Client: The target is a GTP-binding protein from a Thorarchaeota archaeon, possibly just one domain: MDYLAAELYKTIIVGAPSVGKSSLVRRYQTNEFREDHTATVAADLSAIVFNFPEGKVVLTIVDVGGQETFAGLRNRFYEGAHHLIMVYDMTNKETFKRITPLYEALTEKICIQRDKFLSGSLVANKADLKNEAVISEQEGHSLANLLQLEYFETSARTGYNVSEMFLHAAAESRRVRHAAKV

The starting minibinder is: MIFEATKNGVTARLDLEKFLDGDPDPLEILEHVEDPDAAIPEIMKIFFEEAEKYLEEEEEEEQ

A model of the two together, with the target as the first chain:
């Protein structure tokens, strides 16, 4: 009986309720976009498969949902996370202002049994509405640099940069893990 | 504790304690089909549900 080993990495995706977190995951998995706000309620945990030349990687996506309190049994699913995806809506300044407090709260909880943050991304979603943006690309880059996150502009509506963002989460998690082994 | 599930000819095993601790090697896949990638997310959904039940039972025993 031959088992194939697959690496599994935990990723937390977080942001204010209106930023399109679930739409990003749905776009990647189904290559579809729907303007259907009811489809996101049950998507707390999901998985994405990547095939690298070195092997298969499963990326577990832990969606904080609308609660953002990190309470209950779900805390065990956040522990030991390998990557953090912080999402804001480039057309909504309130969602951008939420990033730093959320980052600080999450990194404290992620590091409860570890003192290190492994890797992360800052995602300016709704790039299809860039002409209506109230957060400039430079402001996004500046925050990403301050928090040591990789910056992406994405659109779940068009699919722009969605695959690249999730691929980065998988690849960076794997890179950090294997660099630490040396 | 090891969870095991099969979907569309793909069998996977999850070491629950490794998964909960963030160990990147909790998952083994036994495949005999050409394209296992579609089954894996569905198997993981089963494991997530089982893990939630296990954690709920563990809390009840501690009380």
């Amino acid at each position: 009986m031959d088992y194939l080993a697959a690496e599994l990495y935990k990723t937390i995706i977080v942001g204010a309720p209106s930023v399109g977190k679930s739409s990003l995951v749905r776009r990647y998995q189904t290559n579809e976009f729907r303007e259907d706000h009811t489809a996101t309620v049950a998507a707390d945990l999901s998985a994405i498969v990547f095939n690298f030349p070195e092997g298969k990687v499963v990326l577990t996506i832990v969606d904080v949902g609308g609660q953002e309190t990190f309470a209950g049994l779900r805390n065990r699913f956040y522990e030991g996370a390998h990557h953090l995806i912080m999402v804001y809506d480039m057309t909504n300044k309130e969602t951008f202002k939420r990033i730093t407090p959320l980052y600080e709260a999450l990194t404290e909880k992620i590091c409860i049994q570890r003192d290190k943050f492994l890797s992360g991304s800052l995602v300016a979603n709704k790039a299809d509405l860039k002409n209506e943006a109230v957060i400039s690309e430079q402001e996004g880059h500046s925050l990403a640099n301050l928090l040591q996150l990789e910056y992406f502009e994405t659109s779940a509506r068009t699919g722009y940069n969605v695959s690249e963002m999730f691929l980065h989460a998988a690849a960076e998690s794997r890179r950090v893990r294997h660099a630490a082994k040396v | 504790m090891i969870f095991e599930a099969t979907k569309n000819g793909v069998t996977a095993r999850l070491d629950l304690e490794k998964f909960l601790d963030g160990d990147p090697d909790p998952l083994e896949i036994l495949e005999h089909v050409e394209d296992p990638d579609a089954a894996i997310p569905e198997i993981m959904k089963i494991f997530f549900e089982e893990a939630e039940k296990y954690l709920e039972e563990e809390e009840e025993e501690e009380q």

How does it sit?

Consultant: Its second helix lies across the target's strands, around L8, A47 and V49, and reaches helical L73 and F77. Its first helix meets target K10 and F77, while a loop and the third strand make backbone hydrogen bonds with target L8 and L4. All structures and effects here come from comparing computed models, not from measurement.

Client: One candidate combines E4D, D23E and M44Q. Binder E4 has no stable contact, D23 grazes target L8, and helical M44 rests on target L8 and A47. Improvement or regression?

Consultant: A large predicted regression, with no reliable placement on the target. A polar amide against that greasy patch is a plausible cause, though the swaps aren't separated.

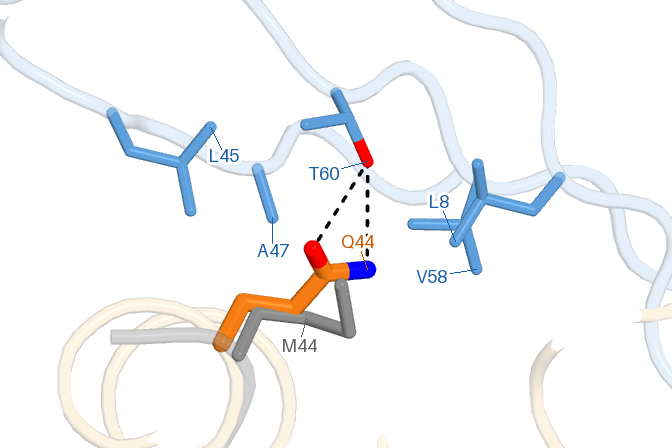
M44Q near target L8, A47 and V58, with the old side chain gray, the new one orange and target residues blue. The close-ups each come from a single predicted structure, whose polar contacts are dashed; some don't hold up in repeat predictions, and the text doesn't count them.

Client: Take D21R and H32Y. First-helix D21 forms a salt bridge with target R76; loop residue H32 has no lasting contact. Does this hold on more tightly?

Consultant: Seemingly yes, in the models. R21 gives up the bridge and only brushes target K10, E79 and G80, while Y32 finds no firm partner. The contacts don't explain the gain, but that bridge looks dispensable. This becomes the parent sequence.

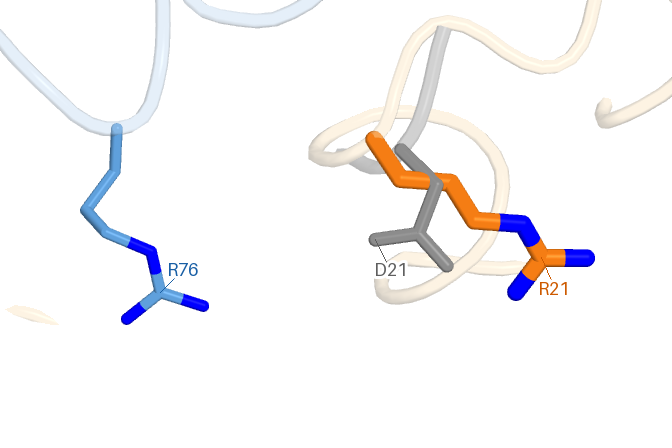
D21R beside target R76.

Client: Now P41V and E49T, in the second helix. P41 lies against target A47 and V49; E49 has no regular partner. Gain, loss or no change?

Consultant: A predicted gain, and both swaps carry forward. The new side chains make only glancing contacts, but binder Y32 now meets target Y3, and binder P36 meets target K56. Removing a proline may let the helix settle better.

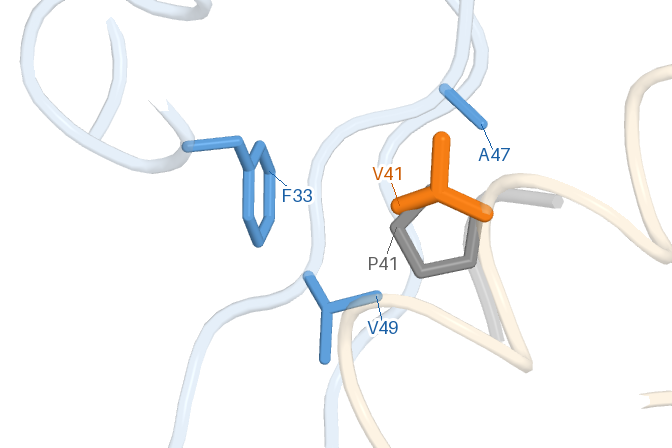
P41V with target F33, A47 and V49.

Client: What would you expect from D25R, D37S and A38S? Loop D25 pairs with target R177. Helical D37 touches target V49, hydrogen-bonds to N51 and pairs with K56. A38 sits free.

Consultant: Expect weaker binding, likely. R25 pairs with target E7 instead, S37 keeps V49 and hydrogen-bonds to K56, and S38 touches target H37. These probably don't repay the two original salt bridges. The parent sequence stays.

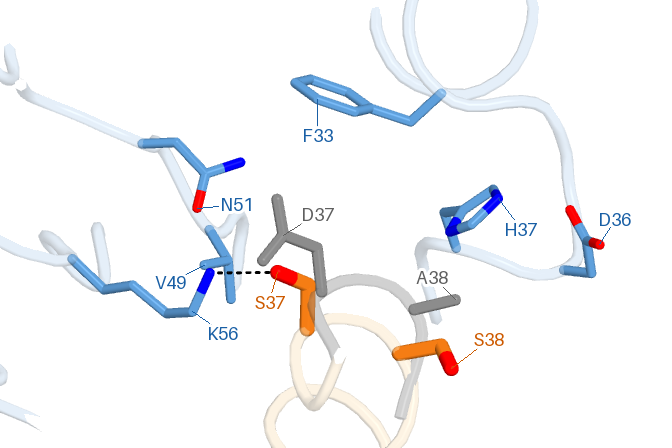
D37S and A38S near target H37, V49, N51 and K56.

Client: Consider T6S in the first strand and L16F in the first helix, where neither residue consistently touches the target. Better or worse?

Consultant: Worse, by prediction. S6 stays out of contact and F16 merely skims target F77. The interface offers no clear reason; the binder's own packing might suffer.

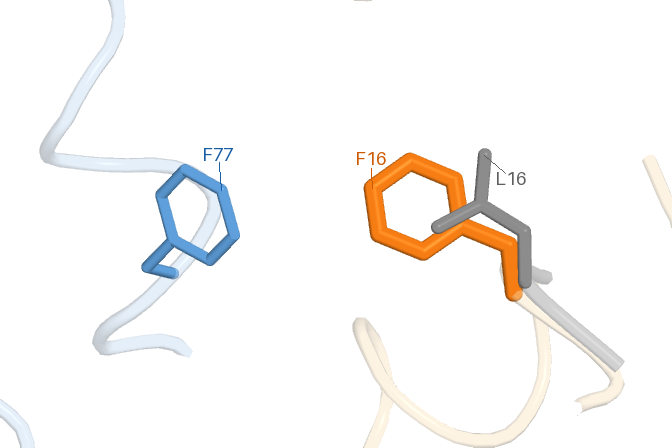
L16F beside target F77.

Client: And L16F with E60K? Second-helix E60 also lacks a partner. Is the grip tighter?

Consultant: Seemingly not; the modelled grip loosens, with neither new residue engaging the target. L16F is common to both losses and so is suspect, though it never appears alone.

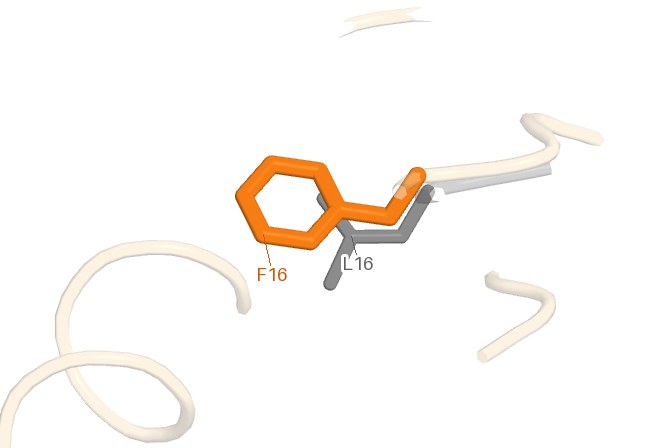
L16F, with no target residue near enough to draw.

Client: How about R21A and A38E? R21 brushes target E79 and G80, and A38 is free. Gain, loss or no change?

Consultant: Essentially no predicted change, so the parent sequence remains. A21 brushes the same residues plus target K116, and E38 finds no partner. Arginine itself seems unnecessary at 21.

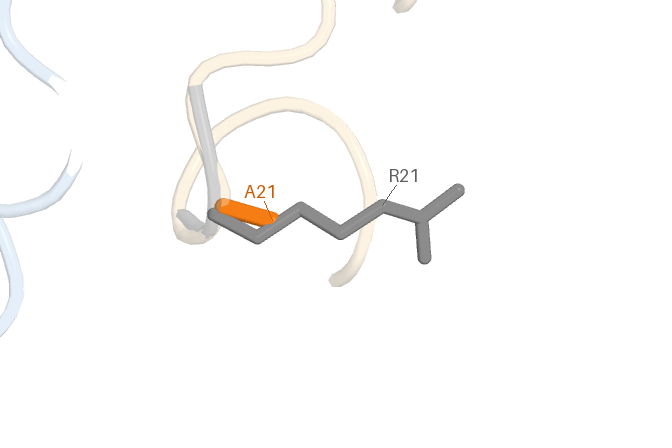
R21A, with no target residue within drawing range.

Client: What should I expect from F19M and L20F in the first helix? F19 nestles against target L8, K10, T60 and F77, and L20 against R76 and F77. Both backbones hydrogen-bond to K10.

Consultant: Expect roughly unchanged binding. M19 loses the ring's packing, F20 keeps leucine's partners, and both backbone bonds survive. Those bonds may matter more than the exact hydrophobic side chains, or the swaps may offset each other. Neither is kept.

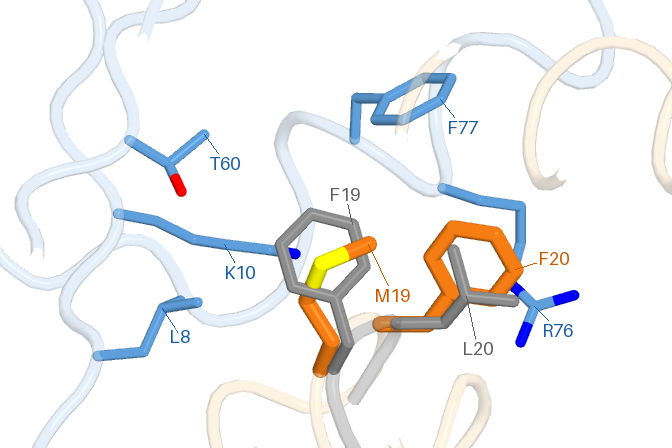
F19M and L20F among target L8, K10, T60, R76 and F77.

Client: Next, A51Q and L55Q in the second helix. A51 touches target F77, and L55 leans on target L73, R76 and F77. Improvement or regression?

Consultant: A large computed regression, leaving no trustworthy pose. Two amides probably make a poor cover for the target's leucine and phenylalanine.

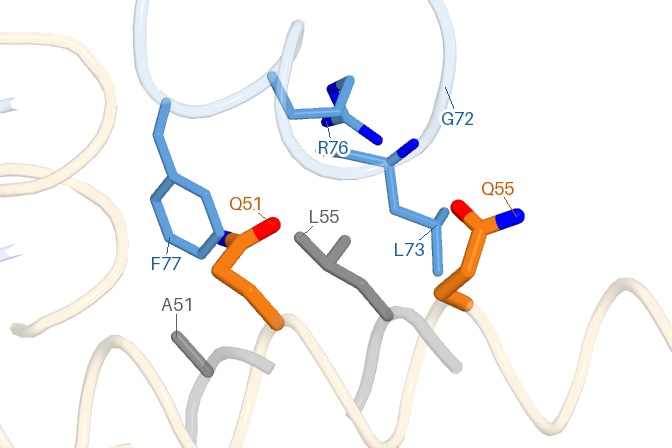
A51Q and L55Q overlaid on the parent's pose, near target L73, R76 and F77.

Client: Suppose we make L30M, M44L and L55F. Third-strand L30 currently has no stable contact, M44 covers target L8, A47 and V58, and L55 sits as before. A tighter hold?

Consultant: Seemingly not; the predicted hold weakens. M30 reaches target M1 and Y3, but L44 leaves L8, and F55 touches G72 and L73 while losing R76 and F77. Shape appears to matter as well as hydrophobicity.

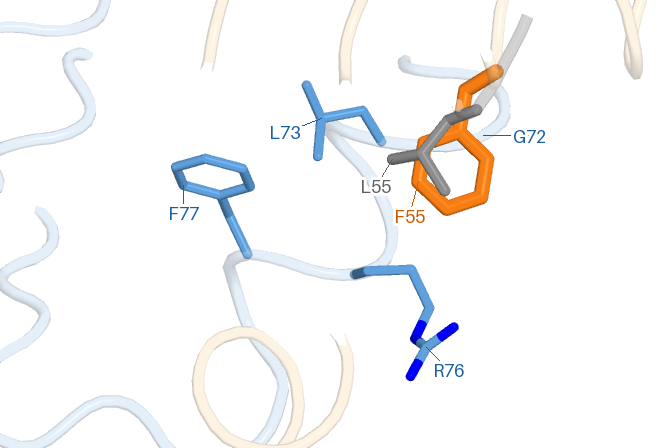
L55F near target G72, L73, R76 and F77.

Client: Then I29W and A51M. Third-strand I29 rests on target L4, and A51 on target F77. Gain or loss?

Consultant: A predicted loss. W29 adds target A6 and M51 keeps F77, but binder L55 leaves target R76 and binder E56 leaves target L73. Extra bulk at 51 may nudge the helix away.

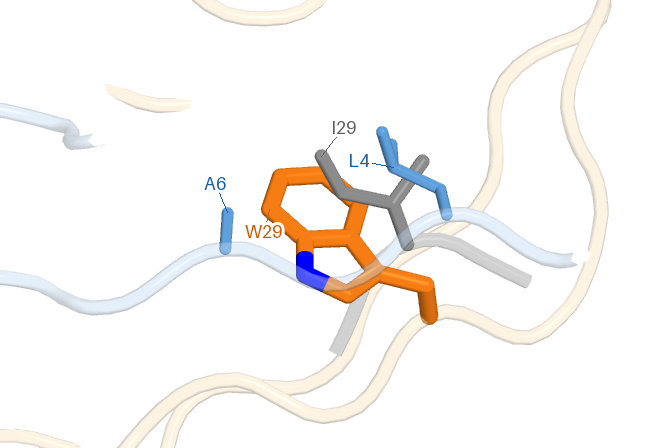
I29W beside target L4 and A6.

Client: What about P24V and L27R? Loop P24 sits against target Y9 and R177, its backbone bonded to L8's. Third-strand L27 touches target V58.

Consultant: Expect much weaker binding, likely; no convincing pose emerges. Arginine may put charge on a nonpolar surface, and valine may loosen a loop that proline braces.

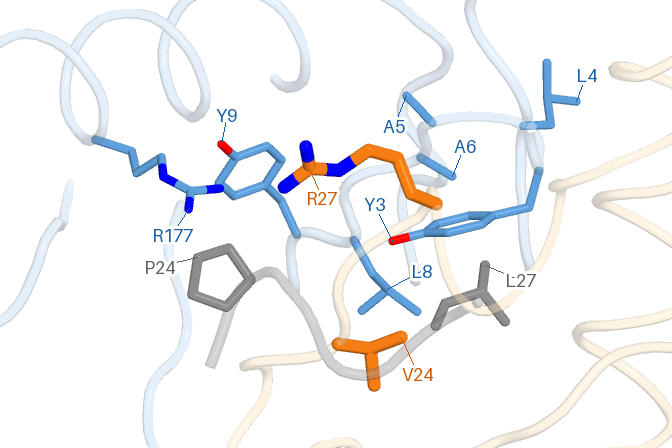
P24V and L27R superimposed on the parent's pose, near target L8, Y9 and R177.

Client: Try V41I, K45I and A51L along the second helix. V41 grazes target A47 and V49, K45 grazes target T38, A39 and V41, and A51 meets target F77. Improvement or regression?

Consultant: A modelled regression. I41 settles on V49, I45 has no partner, and L51 keeps F77. Binder E56 again loses target L73, which could fit crowding at 51.

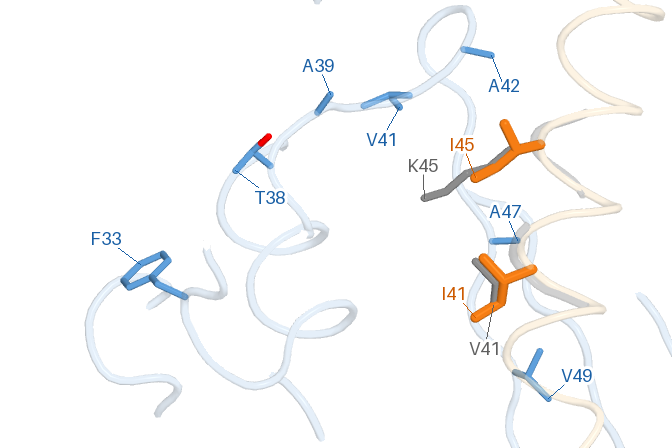
V41I and K45I near target T38, A39, V41, A47 and V49.

Client: Does L27E with E56D hold more tightly? L27 touches target V58, and second-helix E56 touches target L73.

Consultant: Seemingly not; the predicted grip loosens greatly. E27 touches target L8 and makes a backbone bond with A6, and D56 pairs with target R74. However, binder F19 and P26 both lose L8. Charge at 27 probably disturbs this hydrophobic cluster.

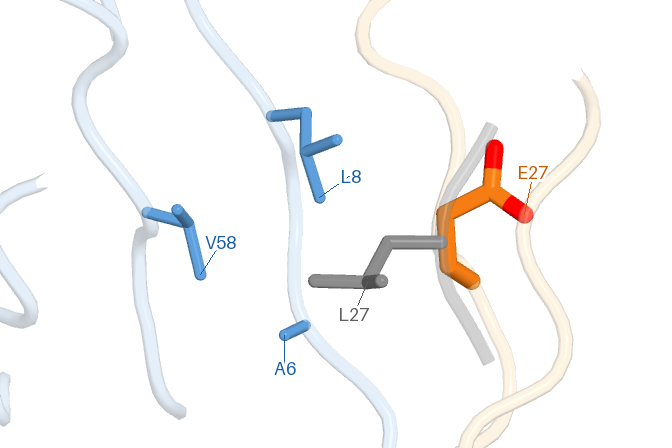
L27E with target A6, L8 and V58.

Client: Now I29V and A51K, at the positions touching target L4 and F77 respectively. Gain, loss or no change?

Consultant: A large predicted loss, with no dependable pose. Valine only trims a carbon, so a long, charged lysine against F77 is the likelier cause, though unproven.

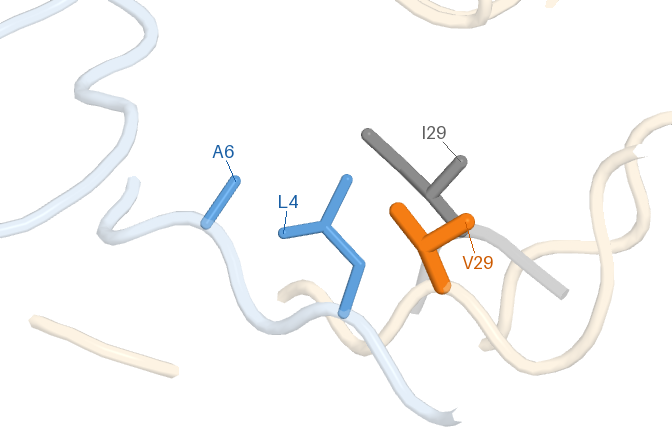
I29V beside target L4 and A6.

Client: What would E42L and M44E do? In the second helix, E42 has no lasting contact, while M44 covers target L8, A47 and V58.

Consultant: Expect far weaker binding, probably, since the models cannot place the binder reliably. As with glutamine, a polar group at 44 seems ill suited to that patch.

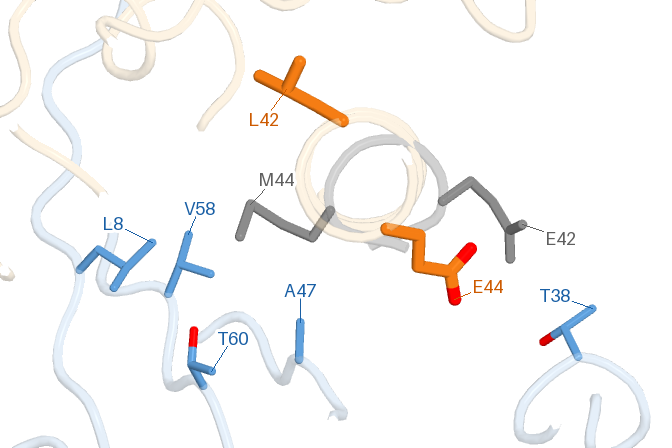
E42L and M44E laid over the parent's pose, near target L8, A47 and V58.

Client: Take three loop swaps, P26A, V33T and E34P. P26 rests on target L8; the others have no stable contact. Improvement or regression?

Consultant: A predicted improvement, making this the parent sequence. A26 only grazes L8, and T33 and P34 stay out of contact, so the contacts don't account for it. The loops may simply adopt more favorable shapes.

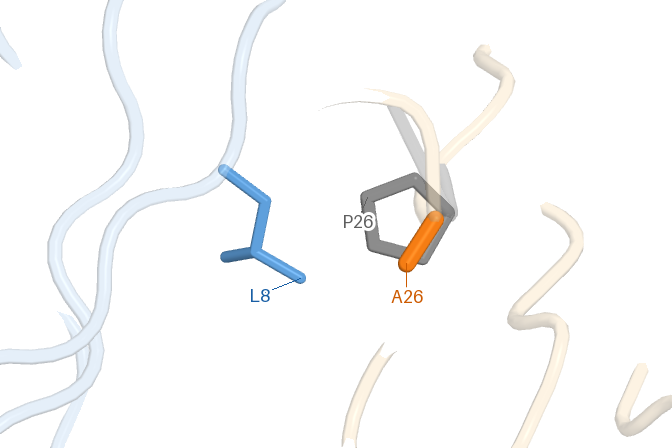
P26A beside target L8.

Client: And G22Y, P24V and I29F? Loop G22's backbone hydrogen-bonds to target H82. P24 holds target L8, Y9 and R177, and I29 touches target L4 and bonds to its backbone. Any tighter?

Consultant: Seemingly not; the modelled grip is far looser and the pose moves. Y22 adds target F117 and F29 adds A6, but V24 loses R177 and F29 loses the backbone bond. Also gone are binder L20's bond to target K10, D25's bridge to target R177 and M44's contact with target L8. Replacing glycine and proline may reshape the loop.

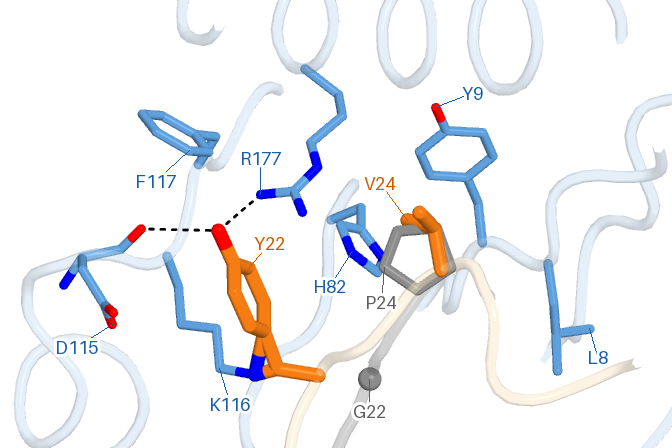
G22Y and P24V near target L8, Y9, H82, F117 and R177.

Client: Which design is best overall?

Consultant: The one carrying D21R, H32Y, P41V, E49T, P26A, V33T and E34P, predicted to bind far better than the start, with a confidently modelled interface: MIFEATKNGVTARLDLEKFLRGDPDALEILEYTPDPDAAIVEIMKIFFTEAEKYLEEEEEEEQ

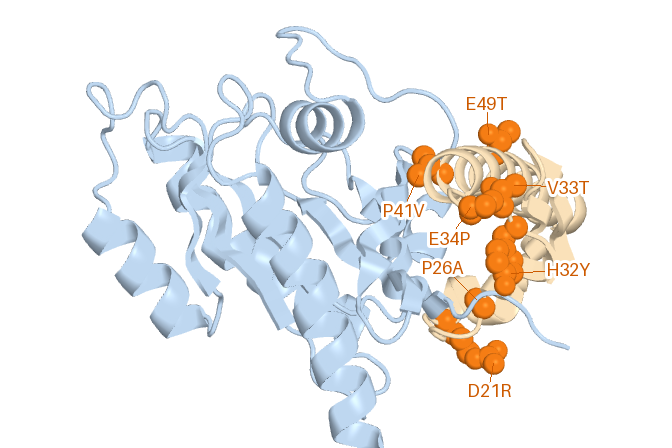
The final complex, with the target pale blue, the binder pale orange and the changed side chains as orange spheres.

Client: So what does this target want?

Consultant: The predictions favor nonpolar cover for two patches. On target L8, A47 and V58, that means binder M44 and L27, with F48 alongside. On target L73 and F77, it means a small A51 and leucine at 55. Hydrophobic residues at 19 and 20 complete the cover, with some freedom of shape.

Around these, the models favor keeping backbone bonds from binder residues 19, 20, 22, 24 and 29, with glycine at 22, proline at 24 and isoleucine at 29. Aspartates at 25 and 37 suit target R177 and K56.

They disfavor charge at 27, polar groups at 44 or 55, anything larger at 51, and phenylalanine at 16. Because swaps come in groups, each preference is an inference. The predicted gains come from changes around the main patches, including the removal of prolines at 26 and 41, while the central side chains stay in place.